# A nanobody against the strands and loops of ApaG

The site on the bacterial protein ApaG poses a problem of mixed chemistry. Its strands interleave small and nonpolar side chains with hydroxyls and amides, while acidic residues and proline-containing loops lie alongside. A binder has to cover the greasy parts without depriving the polar ones of partners.

The target sequence: MTDETVYERTTEGITVRVLPIFLDEQSEPERGHYLWAYQVLIVNRGARTVQLMRRHWIVTDAFGRVQEVEGEGVVGEQPILAPGAQFDYTSGTPLPTPSGFMGGSYLMRDDTGRELTVAIPTFSLNSPESAGHLH

The starting nanobody: QVKLQESGGGLVQPGGSLRLSCASSVPVFKRNLVGWYRQAPGKQRELVAGIFSADRLNYADSVKGRFTISRDDAKNTVFLQMNSLTTEDTAVYYCNALQIRRRDNENYWGQGTQVTVSS

Backbone model:
């Protein structure tokens, strides 16, 4: 499958969809700089309003080295999703290797004050170099 | 220091067109993710359109077929052509460049340009 495969996971009615895209124009493989964008769509298919409070990303390179990124919101926002609403954004990540994978979770709070952890599907970060790795 | 400046907003009737421009003080668009966002009163900012590469563009469902994003790297400028405008397109439109970094990404935002669609 190409890098255009959509990854999707649903937690308690909240669907997270991710599309990773290798950035060949922005990457510098000769310097060990490999960059991906990822498009994220979050859809509230549940019955309650939720707000995205925090993100937690776990990024793993081809050597198994793990880096975690955690913070409030996404792209400077803590989006509020009423039932049926959605929110999309684009972000990105570097790797020192031509492949790896990412995943994580969002911490959300519903309109009763209950917190829930919404899983982000684990997705592969691939590049043309990793696809042609037949040594 | 990176400075982004949007222009081209204004008042337009439904069905009309506008072309937004975003100029950068330094070459920032070629090596970064570029996009347009908008924020209507009382709503959160939303992605409108983005450029990943010359042949990989992204559009929000609500603007597909009506809006076109483009980039002129020689002029260090990004454009948003907006056709068939409706009142739902009324918002402040922001230009964004996202620099991907190892620990924290860097977002560069313009000051915004108002688009008002009113009959």
């Amino acid at each position: 499958m190409t890098d255009e495969t959509v990854y999707e996971r649903t937690t308690e009615g909240i669907t997270v969809r991710v599309l990773p895209i290798f950035l060949d124009e922005q990457s510098e493989p000769e310097r060990g700089h490999y960059l991906w964008a990822y498009q994220v769509l979050i859809v509230n298919r549940g019955a309650r309003t939720v707000q995205l409070m925090r993100r937690h990303w776990i990024v793993t390179d081809a050597f198994g080295r793990v880096q975690e990124v955690e913070g409030e919101g996404v792209v400077g926002e803590q989006p509020i999703l009423a039932p049926g609403a959605q929110f999309d954004y684009t972000s990105g990540t570097p790797l020192p290797t031509p492949s790896g994978f990412m995943g994580g979770s969002y911490l959300m709070r519903d309109d009763t004050g209950r917190e829930l952890t919404v899983a982000i599907p684990t997705f592969s970060l691939n590049s043309p170099e990793s696809a042609g790795h037949l040594h | 220091q990176v400075k982004l400046q949007e222009s081209g907003g204004g008042l337009v009737q439904p069905g009309g067109s506008l072309r937004l421009s975003c100029a950068s003080s330094v070459p920032v668009f070629k090596r970064n993710l570029v996009g347009w966002y908008r924020q209507a009163p009382g709503k959160q900012r939303e992605l409108v359109a983005g450029i990943f590469s010359a042949d990989r563009l992204n559009y929000a469902d609500s603007v597909k077929g009506r809006f076109t994003i483009s980039r002129d790297d020689a002029k260090n400028t990004v454009f948003l052509q907006m056709n068939s405008l409706t009142t739902e397109d009324t918002a402040v439109y922001y230009c964004n460049a996202l620099q991907i970094r190892r620990r924290d990404n860097e977002n560069y935002w313009g000051q915004g340009t108002q688009v008002t669609v009113s009959s």

Numbering runs sequentially along each chain, not by an antibody scheme. All structures and binding effects here are computed, and none is measured. Each candidate is compared with the parent sequence, meaning the best design so far. Replacements are always in the binder, and the residues they touch are the target's.

## CDR3 and CDR1 around the target's Ser91

The first candidate combines L98K, R102K and N105D. In the binder, Leu98 rests on Ser91, Arg102 lies against Gln67 with a backbone hydrogen bond, and Asn105 hydrogen-bonds to Ser91 and the Gly92 backbone. Per the model, binding moves sharply downward. Lys98 still meets Ser91, but Lys102 only grazes Pro94 and Asp105 loses its hydrogen bonds. Any of these could contribute.

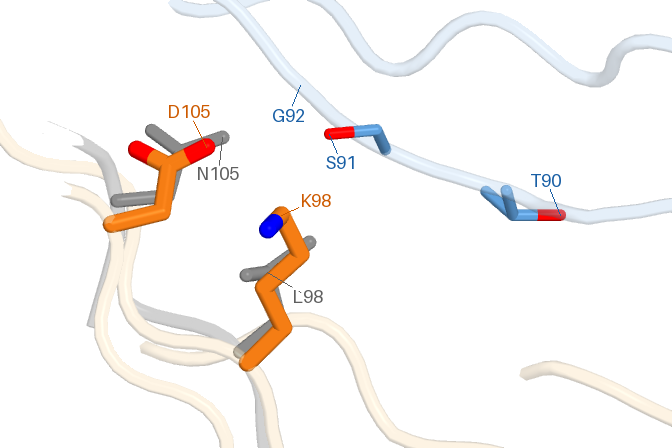
L98K and N105D near the target's Thr90, Ser91 and Gly92, with old side chains gray, new ones orange and target residues blue. Dashes in these pictures mark polar contacts in a single prediction; the text goes by what most predictions agree on, which may be fewer bonds.

Next comes L98K alone, again replacing the leucine on Ser91. It is predicted to reduce affinity greatly. The nanobody adopts a different pose, with Lys98 against Leu23. The lysine is thus enough to do the damage, probably because its charge is costly to bury over the strand.

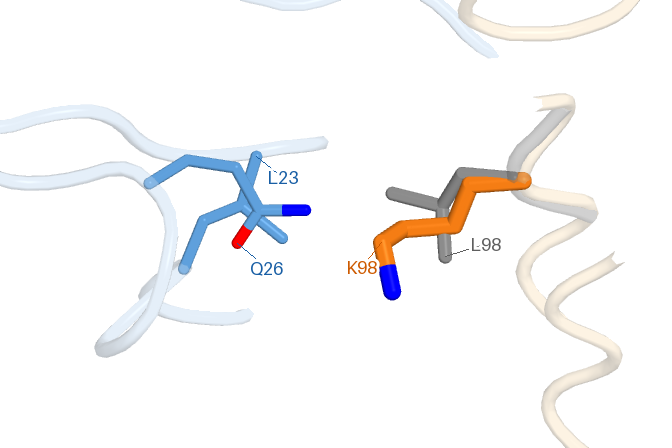
L98K with the target's Leu23 and Gln26, the old binder laid onto the new pose.

Consider L33F with R102H, replacing the binder's leucine on Leu23 and Ala37 and its arginine on Gln67. Predicted affinity is much lowered. Phe33 lies on Thr90 instead, and His102 on Pro94. The phenyl ring may be too bulky for the leucine's place, although the two replacements cannot be separated.

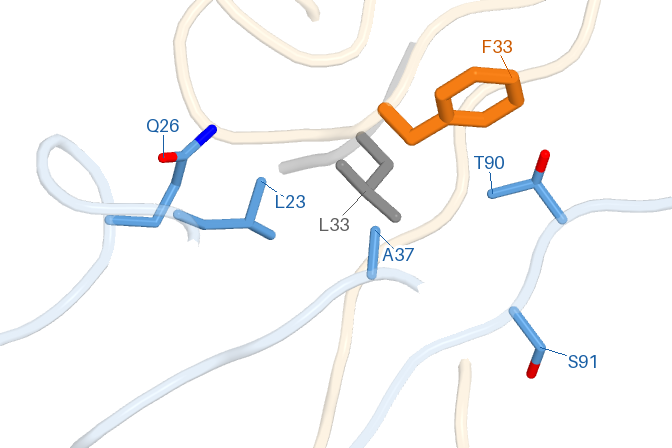
L33F among the target's Leu23, Gln26, Ala37, Thr90 and Ser91.

## CDR2 and the target's Ile21 to Gln26

F52T removes a binder ring that covers Ile21, Leu23, Ala37, Gln39 and Thr90, at a position with a backbone hydrogen bond to Gln26. In this variant, modelled recognition is far poorer. Thr52 reaches only Ile21, and the pose shifts. Threonine seems too small to span this patch.

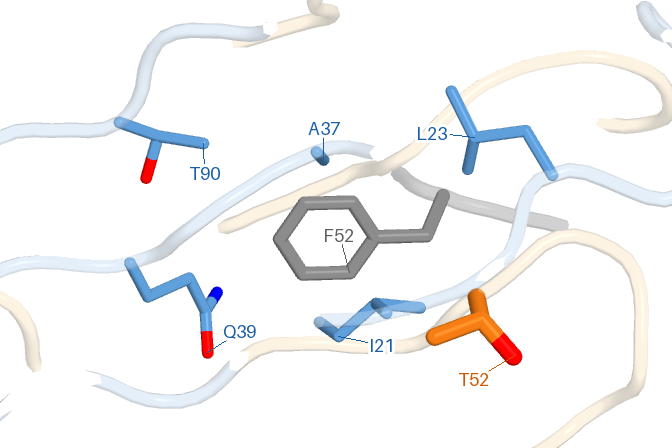
F52T with the target's Ile21, Leu23, Ala37, Gln39 and Thr90.

L33I, A54L and R56K come together. The binder's Leu33 sits on Leu23 and Ala37, Ala54 skims Glu25, and Arg56 pairs with Glu4 while leaning on Ile21. Computed binding moves downward. Ile33 keeps the leucine's partners, Leu54 gains packing and a backbone hydrogen bond with Glu25, and Lys56 trades the arginine's contacts for a bond to the Phe22 backbone. The binder also loses the Asn58 bond to Gln39 and Ile100's contact with Pro94, so scattered losses may outweigh the gains.

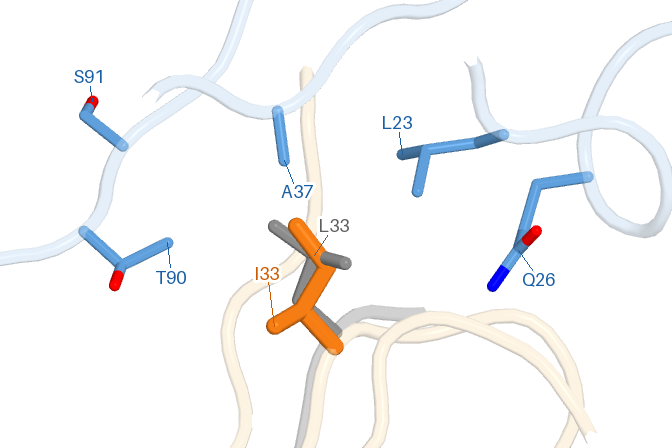
L33I among the target's Leu23, Gln26, Ala37, Thr90 and Ser91.

## The flanks, from Glu25 to the target's Pro96

R31I and R102W remove the binder arginines that form a salt bridge with Glu28 and contact Gln67, respectively. The pair is predicted to enhance affinity, and this candidate becomes the parent sequence. Ile31 hardly reaches Gln26, but Trp102 settles on Pro94, Leu95 and Pro96, and the binder's Asn32 gains hydrogen bonds to Gln26. A broad indole suits proline rings, making tryptophan the plausible contributor, though it is never tested alone.

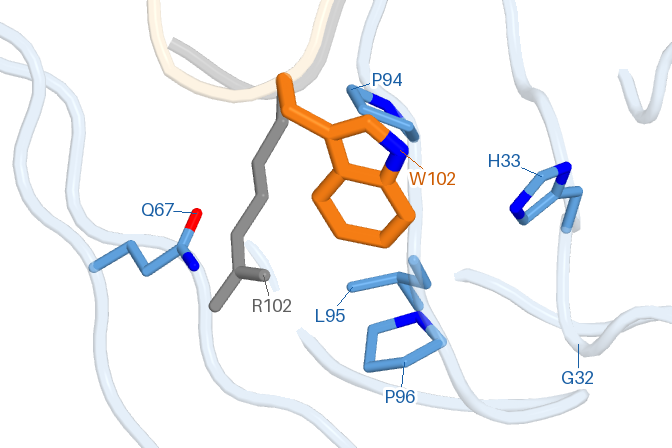
R102W with the target's Gly32, His33, Gln67, Pro94, Leu95 and Pro96.

Consider S53T, at a binder serine that now only brushes Glu25. Predicted affinity is raised, and the replacement is carried forward. Thr53 meets Leu23, the binder's Leu33 returns to Leu23 and Ala37, and its Ala54 forms a backbone hydrogen bond with Glu25, although Phe52 gives up Leu23 and Gln26. The added methyl may help seat the loop.

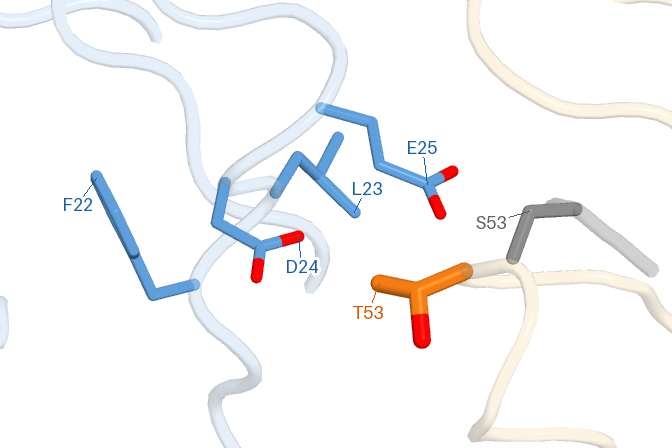
S53T beside the target's Phe22, Leu23, Asp24 and Glu25.

## The binder's CDR3 and CDR2 around Thr90

Another candidate carries R103G, N105D and N107Y. The binder's Arg103 grazes Gln67 and Val69, Asn105 bonds to Ser91 and Gly92, and Asn107 lies on Val75 and bonds to its backbone. Modelled recognition is poorer. Gly103 makes little contact, while Asp105 keeps the asparagine's bonds this time. Tyr107 stays on Val75 but bonds to the Thr90 backbone, which the binder's Tyr37 lets go. That exchange may gain nothing, and glycine may loosen the loop.

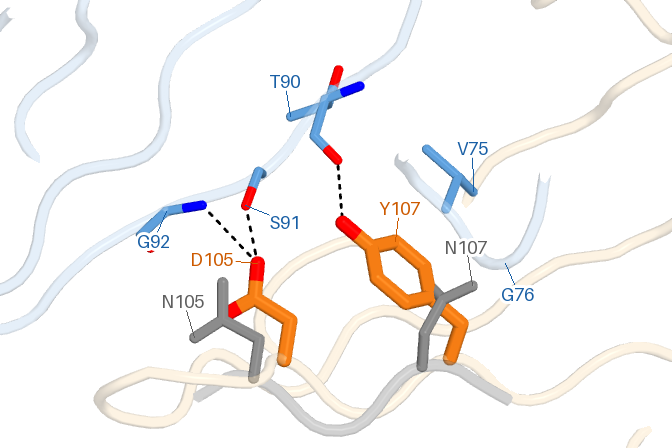
N107Y and N105D with the target's Val75, Gly76, Thr90, Ser91 and Gly92.

F52Y, R56K and L98I replace the binder's ring on Ile21, Ala37, Gln39 and Thr90, its arginine on Glu4 and Ile21, and its leucine on Ser91. Per the model, binding moves upward, and all three enter the parent sequence. Tyr52 covers Leu23, Ala37 and Thr90, hydrogen-bonds to Gln39 and Thr90, and restores the backbone bond to Gln26. Lys56 keeps only Ile21, and Ile98 makes just glancing contact. A hydroxyl satisfying the ring's polar neighbors is an attractive explanation, but the credit belongs to the group.

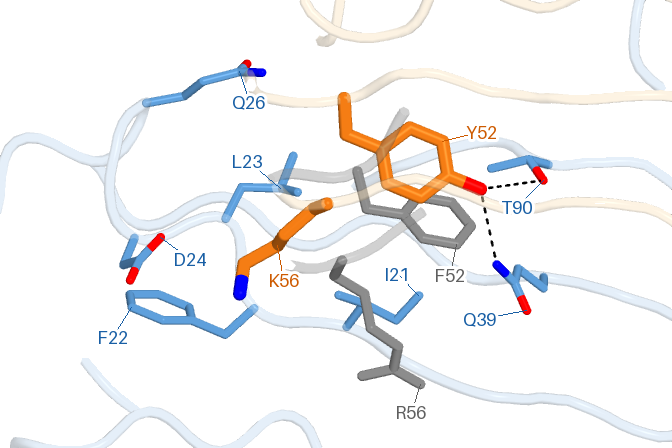
F52Y and R56K with the target's Ile21, Phe22, Leu23, Asp24, Gln26, Gln39 and Thr90.

## The central strands and their edges

L33Q puts an amide in place of the binder's leucine, which now rests on Ser91. It is predicted to reduce affinity severely. No reliable pose emerges, so there are no new contacts to read. Presumably this position needs a nonpolar side chain.

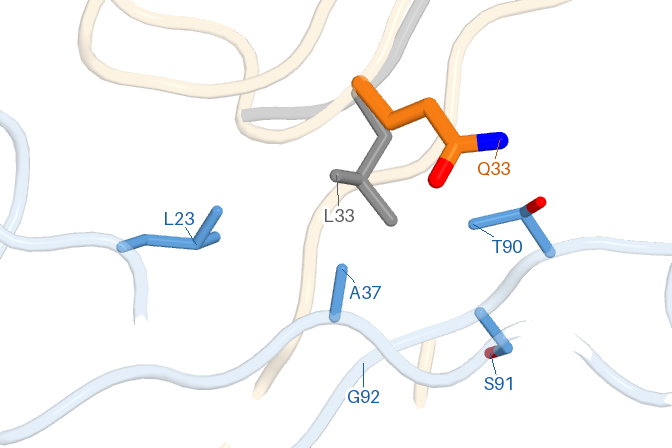
L33Q laid onto the earlier design's pose, near the target's Leu23, Ala37, Thr90, Ser91 and Gly92.

Consider L33N with Y52F, changing the same leucine and removing the hydroxyl from the binder's tyrosine at Gln39 and Thr90. Computed affinity is greatly lowered, and again the model cannot place the nanobody with confidence. Phenylalanine served in earlier parent sequences, so suspicion falls mainly on the polar Asn33.

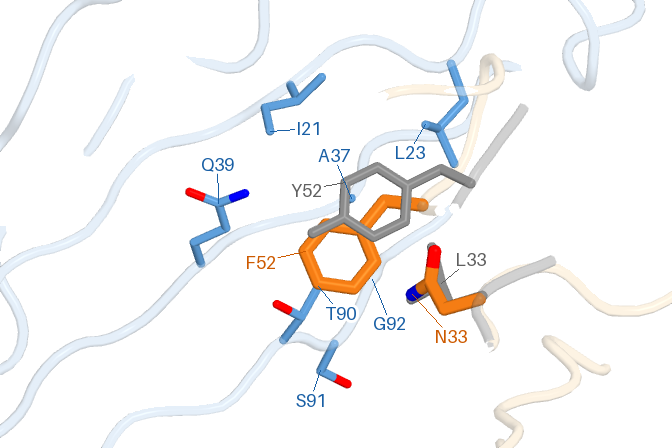
Y52F and L33N laid onto the earlier design's pose, with target residues including Leu23, Ala37, Gln39, Thr90 and Ser91.

D104E lengthens a binder aspartate that pairs with Arg55 and rests on Val69. In this variant, predicted recognition is essentially intact, and the parent sequence stays. Glu104 is only marginally in touch with Arg55, suggesting that the salt bridge contributes little.

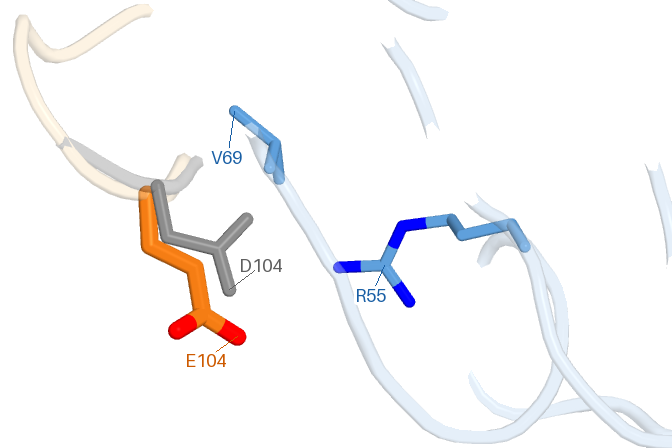
D104E beside the target's Arg55 and Val69.

L33N, Y52L and I100R replace the binder's leucine on Ser91, its tyrosine over Leu23, Ala37 and Thr90, and its isoleucine on Leu35, Gly92, Thr93 and Pro94. Modelled binding moves steeply downward, with no trustworthy pose. Losing the ring and putting a charge on a largely nonpolar patch could both hurt, but Asn33 might suffice.

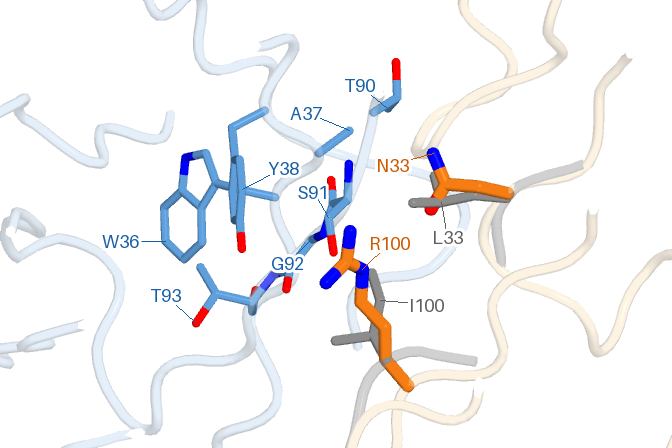
I100R and L33N laid onto the earlier design's pose, near the target's Trp36 to Tyr38 and Thr90 to Thr93.

Y52W and N58Q enlarge two binder residues at Gln39, the tyrosine that hydrogen-bonds to it and the asparagine lying against it. Together they are predicted to reduce affinity substantially. Trp52 still covers Leu23, Ala37 and Thr90 but makes none of the tyrosine's hydrogen bonds, and Gln58 scarcely reaches Gln39. The binder's Asn32, Leu33 and Tyr37 also lose contacts, as though the extra bulk disturbs the fit.

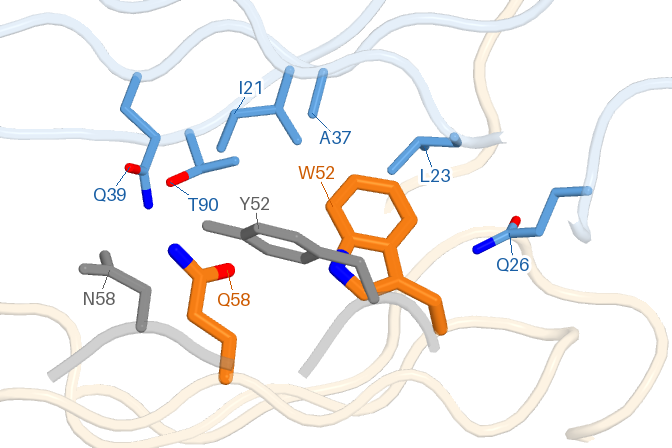
Y52W and N58Q with the target's Ile21, Leu23, Gln26, Ala37, Gln39 and Thr90.

Consider I31V, which trims a binder isoleucine that only brushes Gln26. Predicted affinity is lowered. Val31 is equally peripheral, and although the binder's Asp104 leaves Val69, its Leu33 and Ala54 gain contacts. The contacts offer no clear explanation.

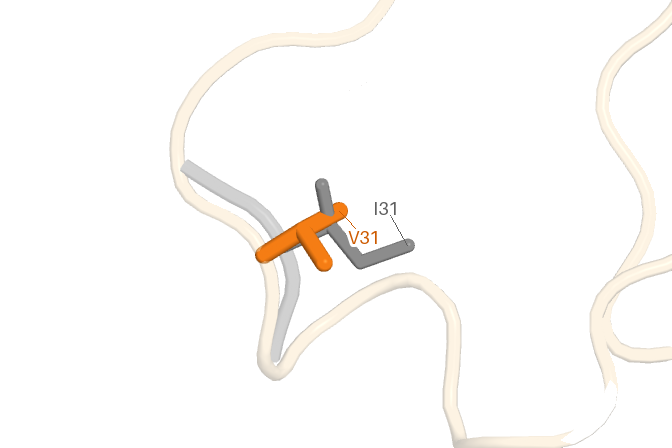
I31V, with no target residue close enough to be drawn.

## What ApaG asks of a binder

The best design carries R31I, F52Y, S53T, R56K, L98I and R102W. It is predicted to bind far better than the starting nanobody, with a confidently modelled interface.

Its sequence: QVKLQESGGGLVQPGGSLRLSCASSVPVFKINLVGWYRQAPGKQRELVAGIYTADKLNYADSVKGRFTISRDDAKNTVFLQMNSLTTEDTAVYYCNAIQIRWRDNENYWGQGTQVTVSS

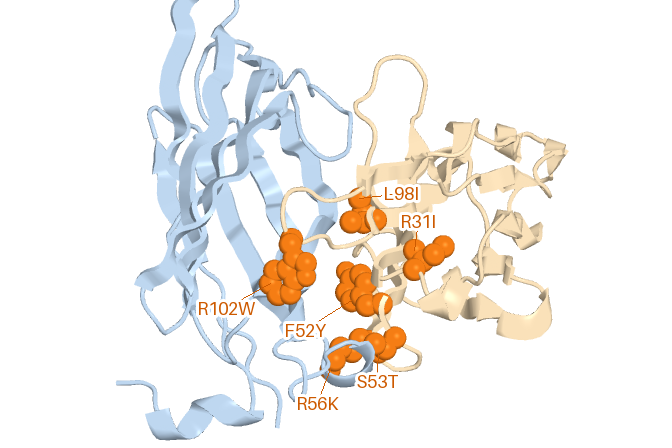
The final complex, with the target pale blue, the binder pale orange and side chains that differ from the start as orange spheres.

The predictions favor a moderately sized aromatic ring at binder position 52, best of all tyrosine, covering the target's Leu23 and Ala37 and bonding to Gln39 and Thr90. They favor threonine at 53, leucine at 33 and an uncharged aliphatic residue at 98. Toward the target's Pro94, the best design uses Ile100 and Trp102, and it keeps isoleucine over valine at 31.

Around these, binder asparagines 32, 105 and 107 supply hydrogen bonds, and the framework meets the target's Val75 to Ile80 and Asp88 to Thr90, though these contacts are not tested individually. Salt bridges to the target's Glu4, Glu28 and Arg55 appear dispensable. The predictions argue against an amide at binder position 33, lysine at 98 and a small residue at 52 and, less directly, against extra bulk at 33 or 52.